Minibinder designs against bacterial S23 ribosomal protein

Target sequence, S23 ribosomal protein: MDLVTAIYRTTATFPKDELFGITSQVRRAAVSIPSNIAEGQGRLSEKEFRFFLGQARGSLMEVETQLQIAENLGYLQKEHTNKLLETCAEAGRILNGLLTSVSKQAGV

Starting minibinder: MSEKEKREKILATYDRFLEIGESGDLEELEKFLEDVLKSDFPEWFKKIMKQRYEEYKEEVEEEEEAENQ

Folding the sequences together gives this model.
Amino acid sequence: MDLVTAIYRTTATFPKDELFGITSQVRRAAVSIPSNIAEGQGRLSEKEFRFFLGQARGSLMEVETQLQIAENLGYLQKEHTNKLLETCAEAGRILNGLLTSVSKQAGV
Amino acid sequence: MSEKEKREKILATYDRFLEIGESGDLEELEKFLEDVLKSDFPEWFKKIMKQRYEEYKEEVEEEEEAENQ
Repeated sequence: MDLVTAIYRTTATFPKDELFGITSQVRRAAVSIPSNIAEGQGRLSEKEFRFFLGQARGSLMEVETQLQIAENLGYLQKEHTNKLLETCAEAGRILNGLLTSVSKQAGV
Repeated sequence: MSEKEKREKILATYDRFLEIGESGDLEELEKFLEDVLKSDFPEWFKKIMKQRYEEYKEEVEEEEEAENQ
């Protein structure tokens, strides 16, 4: 399941008064991940691409942090949080692979 | 303070943390973290804030390393 889709479905169950609070923030962070990857792919230099991959990883960490906060506030059950964090971990492995690939090319 | 008000304070504080982090000012972010740690926030929240600060700091350091390479 796509992480962005999972985040949107999950946050739809959050209290409605969070629409402009944590719901908006976690959704924005989730969308920033593919947006930064795409922006990096559009750059001419490997150095700029690596920069945007780093930004995407930062957004992923923000999503993970916001999921932990939501769980501790009672908006998410622990089991559901763990499933979302597993999806985040999958995305993180993909990002780390891209970062490693770019770094190896730069290192030649 | 009601449970709802405690939750709102936690969320507002985290939102401010994110705003400072987006500015890129690590010194301001560290000072903000110190204020949070001295406050009456729950320990789980303080732990999350510490962890996120360390992750953000690592991100900035990695970006600086990439620029120098």

All structures and binding outcomes here were predicted by computation, and none was measured in an experiment.

The first design, E59Q in the binder's third helix, was favored by the calculation and became the current lead. The glutamate had rested against target M61, whereas the glutamine hydrogen-bonded to target Q55, and binder R52 gained a salt bridge to target E62. A neutral amide, able to both donate and accept hydrogen bonds, may have suited this spot better than an acid.

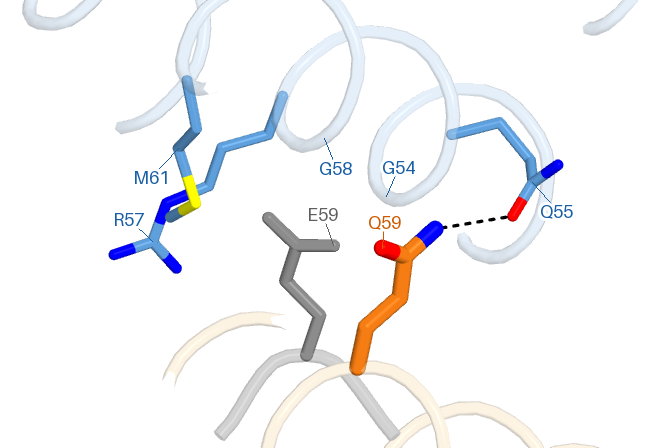
E59Q, with the old side chain in gray, the new one in orange, and target G54, Q55, R57, G58 and M61 in blue. In every panel, a dashed line is a polar contact in that particular model; only those that persist from model to model count as bonds in the text.

E63N, one turn further along, was predicted to be tolerated but brought no gain and was not kept. The glutamate had only grazed target F51 and Q55, so there was probably little to lose when the asparagine found no lasting partner. Binder I10 also lost touch with target L73.

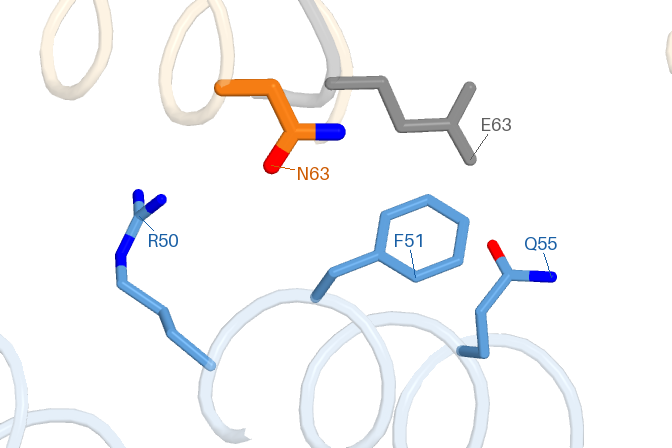
E63N beside target R50, F51 and Q55.

In the first helix, R7I underperformed in silico and was dropped. Isoleucine lay against target L73, as arginine had. Binder Q59 gained a hydrogen bond to the backbone of target G54, but binder I10 left target L73 and binder R52 lost its salt bridge to target E62. A hydrophobic contact alone apparently could not replace the long, charged arginine.

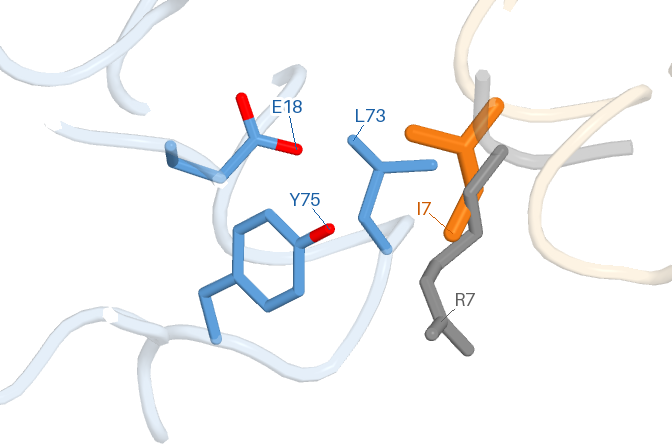
R7I with target E18, L73 and Y75.

E63P was disfavored by the calculation. Like asparagine, proline made no persistent target contact, and binder I10 came off target L73. This time binder Y14 and R52 also lost their polar links to target E62, although R52 picked up target M61. Since asparagine had been tolerated, the likely cause was proline's disturbance of the helix backbone.

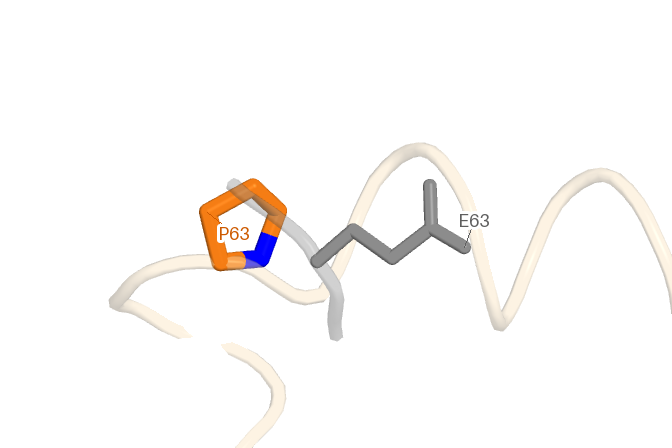
E63P, with the old binder superimposed on the new pose.

The edit R7Q was predicted to be damaging and was set aside. Glutamine stayed against target L73 and even added a hydrogen bond to its backbone, so the contacts did not explain the result. One possibility was the loss of positive charge, which it shared with R7I.

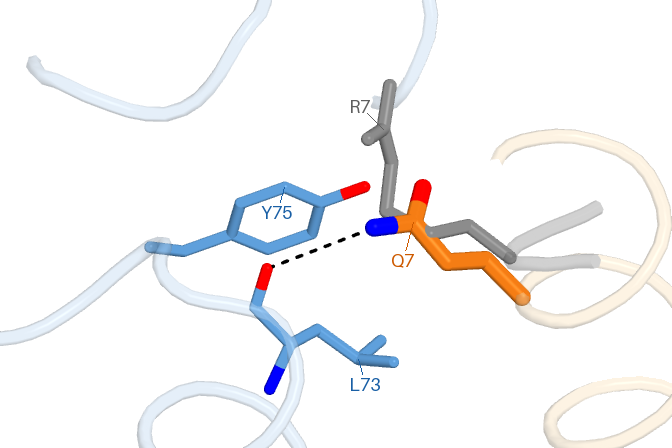
R7Q next to target L73 and Y75.

With I48L, in the third helix, the design underperformed the current lead in silico. Leucine kept isoleucine's contacts with target Q68 and I69 and added T65, while binder Q59 bonded to the backbone of target G54. However, binder Y14 lost its hydrogen bond and R52 its salt bridge to target E62. The different branching may have shifted how the helices sat on the target.

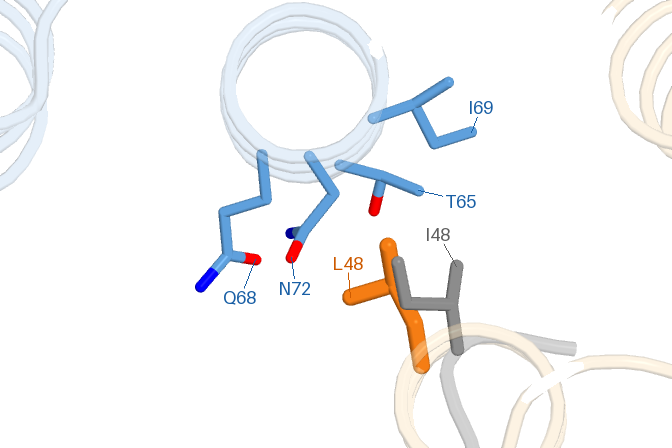
I48L among target T65, Q68, I69 and N72.

Y14L, in the first helix, was disfavored by the calculation. The tyrosine had spread across target E62, T65, Q66 and I69 and hydrogen-bonded to E62, whereas leucine reached only I69. Binder F45 also met target I69, binder R52 switched its salt bridge from target E62 to E64, and binder E22 came near the like-charged target E62. Leucine seemed too short and nonpolar to stand in for the ring and its hydroxyl.

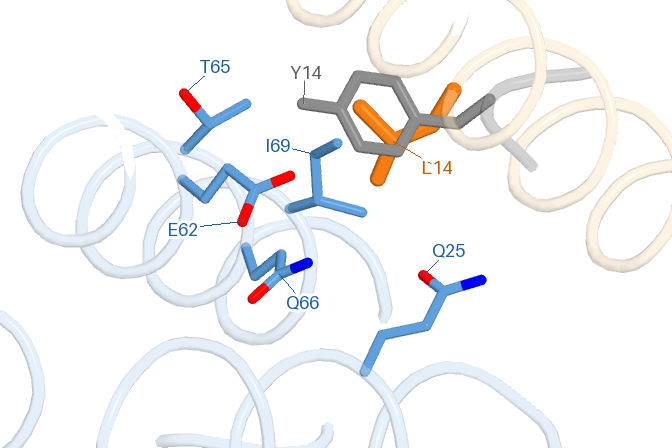
Y14L with target Q25, E62, T65, Q66 and I69.

Near the end of the third helix, A66P was predicted to be damaging. The alanine's backbone had hydrogen-bonded to target K47, but proline held no stable contact, and binder Y14 and R52 lost their polar links to target E62. As at binder position 63, proline probably distorted the helix. The current lead still carried only E59Q.

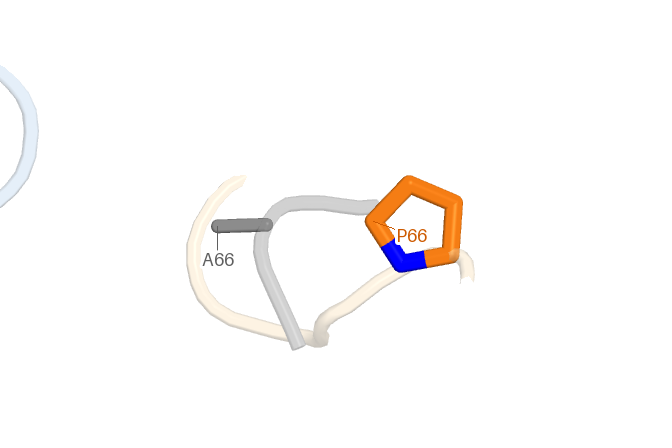
A66P, with the old binder overlaid on the new pose.

At the same position, A66L outperformed the current lead in silico by a wide margin. Where alanine had offered a backbone hydrogen bond to target K47, leucine settled against target R50 and F51, and binder R52 gained contact with target M61. The larger nonpolar side chain plausibly anchored the helix end on the aromatic ring and the arginine's aliphatic stem. E59Q+A66L became the current lead.

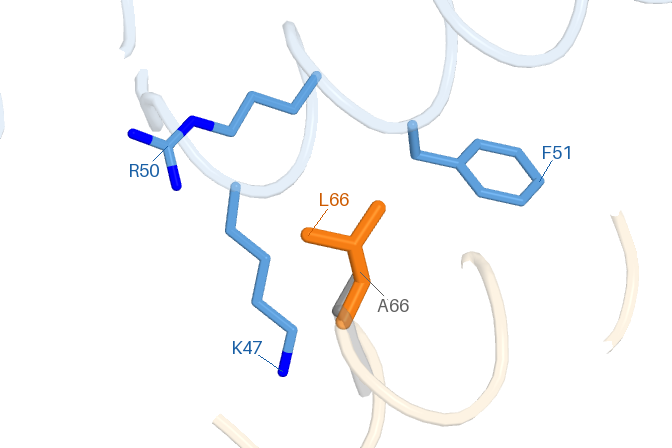
A66L beside target K47, R50 and F51.

L18R, in the first helix, was predicted to be advantageous, making E59Q+A66L+L18R the current lead. Arginine kept leucine's contact with target E62 and formed a hydrogen bond to target Q25, while binder D15 lost its own bond to that residue. A long polar side chain appeared to suit this polar patch well enough to offset sitting near the positive charge of target R28.

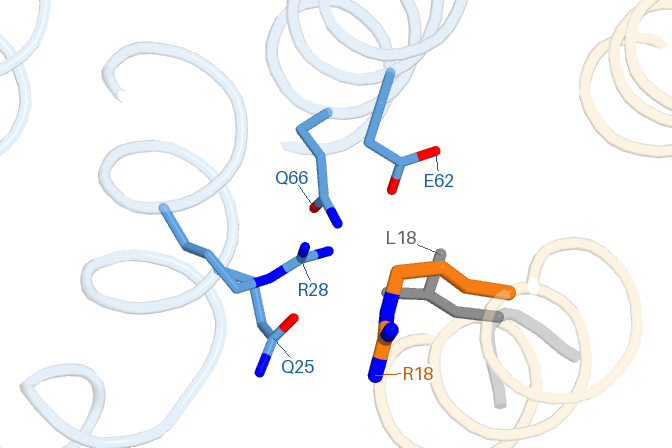
L18R with target Q25, R28, E62 and Q66.

Y14I was strongly disfavored by the calculation. Tyrosine had hydrogen-bonded to target E62 and covered E62, T65, Q66 and I69. With isoleucine, the binder could not be placed reliably, so no new contacts could be read. Together with Y14L, this suggested that the site needed tyrosine's ring, its hydroxyl or both.

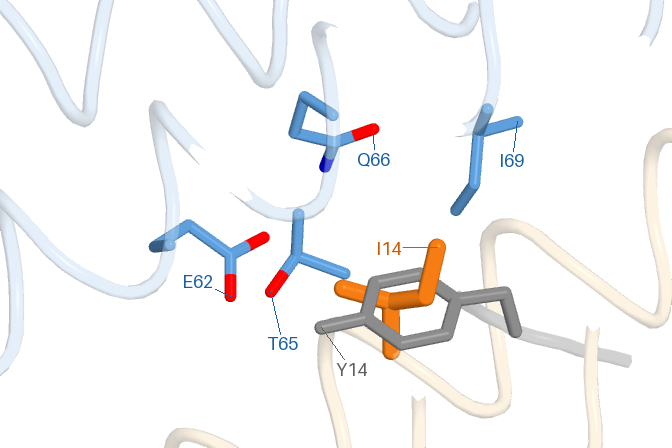
Y14I with target E62, T65, Q66 and I69.

Next to it, D15N left the prediction essentially unchanged and was not adopted. Aspartate and asparagine alike only brushed target Q25. With binder R18 now supplying the hydrogen bond there, the charge at position 15 seemed to matter little.

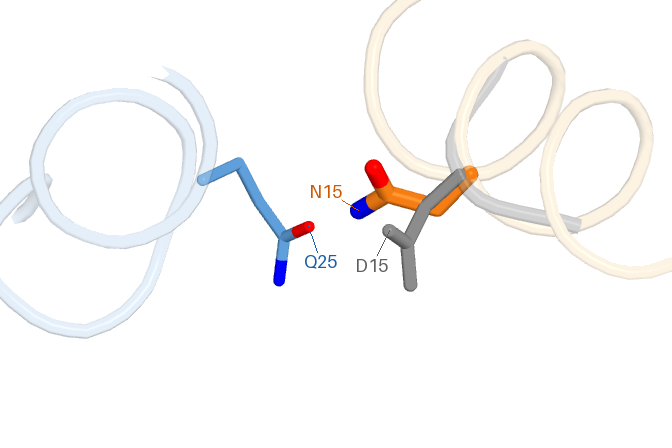
D15N near target Q25.

R52H, in the third helix, was predicted to be severely damaging. Arginine had lain along target M61 and T65, hydrogen-bonded to the G58 backbone and formed a salt bridge with E62. Histidine kept M61 and T65 and hydrogen-bonded to T65, but lost the other links, presumably because it is shorter and mostly uncharged.

The effects spread. Binder Y14 separated from target E62 as the like-charged binder E22 approached it, binder D15 replaced R18 in bonding to target Q25, and binder Y56 met target M61. The current lead kept its arginine.

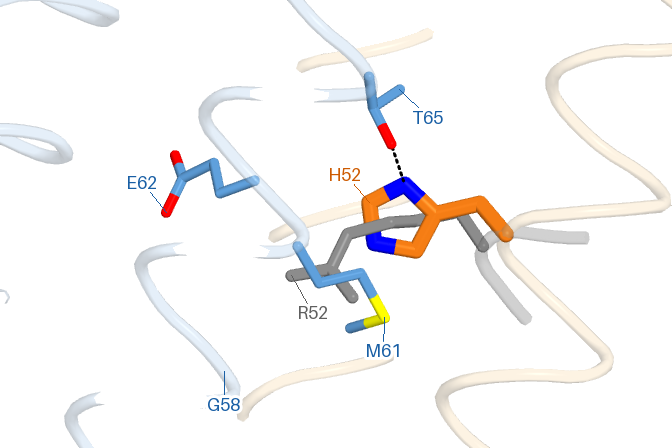
R52H among target G58, M61, E62 and T65.

The R7W design underperformed in silico and was discarded. Tryptophan touched target L73 and Y75 as arginine had, and binder K4 gained a salt bridge to target D17, but binder I10 lost target L73. That loss had not occurred with R7Q, so arginine's charge or flexible reach was a more plausible common explanation for the edits at this position.

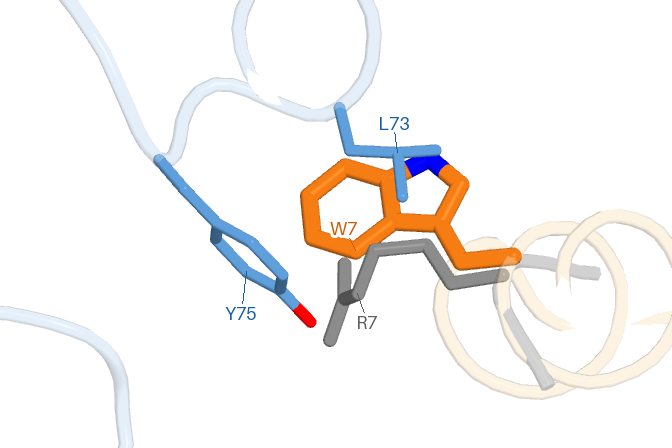
R7W next to target L73 and Y75.

E55Q, in the third helix, was neither favored nor disfavored by the calculation, and the current lead stood. Both side chains leaned on target M61, which suggested that the contact relied on their similar shape and not on charge.

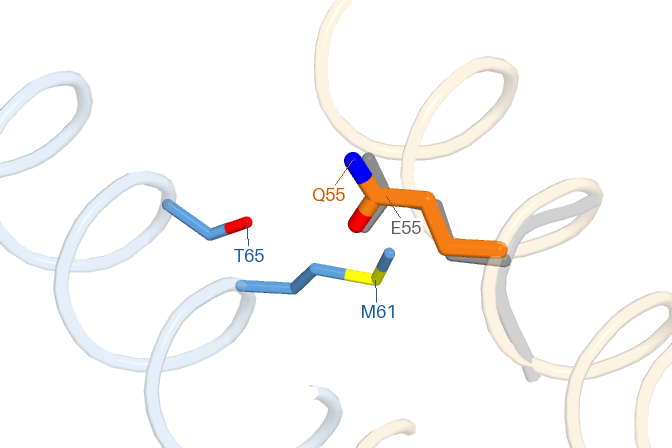
E55Q beside target M61 and T65.

Q59R was predicted to be damaging and was not retained. In the current lead the glutamine only skimmed target G54, Q55 and G58, and arginine skimmed G58 alone. Binder R18 no longer sat close to target R28, but binder E22 lost its salt bridge to that residue, and binder R52 lost its hydrogen bond to the target G58 backbone. The cost may have been indirect, with the longer, charged side chain nudging the pose.

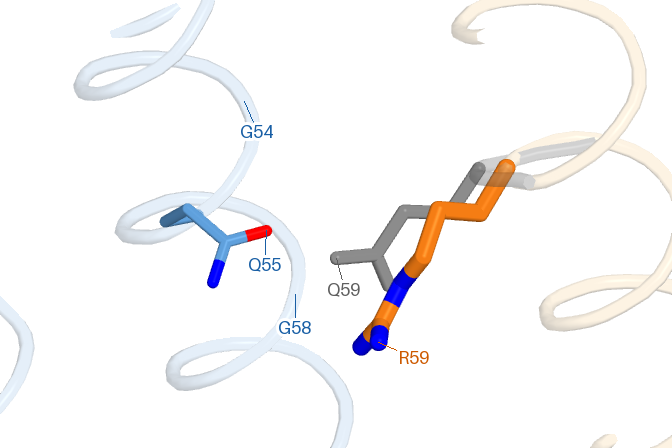
Q59R with target G54, Q55 and G58.

The best design overall was L18R+E59Q+A66L, which far outperformed the starting binder in silico and had a confidently predicted interface.

Its sequence: MSEKEKREKILATYDRFREIGESGDLEELEKFLEDVLKSDFPEWFKKIMKQRYEEYKEQVEEEEELENQ

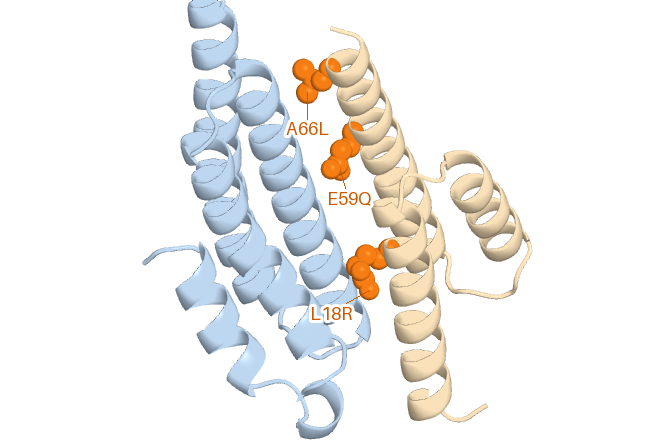
The whole complex, with the target in pale blue, the binder in pale orange and the side chains of L18R+E59Q+A66L as orange spheres.

Taken together, the predictions favored a binder organized around target E62. Binder position 14 called for tyrosine, to cover the target helix from E62 to I69 and hydrogen-bond to E62. Position 52 called for arginine, long enough to lie along target M61 and T65 and pair with the same acid. Around this center, the calculation preferred leucine at binder position 66 against target R50 and F51, arginine at 18 reaching target Q25, neutral glutamine at 59, isoleucine at 48 on target Q68 and I69, and arginine at 7 beside target L73 and Y75. Binder I10, L11 and W44 added modelled nonpolar contacts around target L73 but were never edited.

Swapping an acid for an amide at binder position 15, 55 or 63 made little predicted difference. The predictions argued against aliphatic replacements for binder Y14, histidine at 52, either charged residue tried at 59, giving up R7, and proline late in the third helix. New contacts elsewhere did not make up for losing the polar links from binder Y14 and R52 to target E62.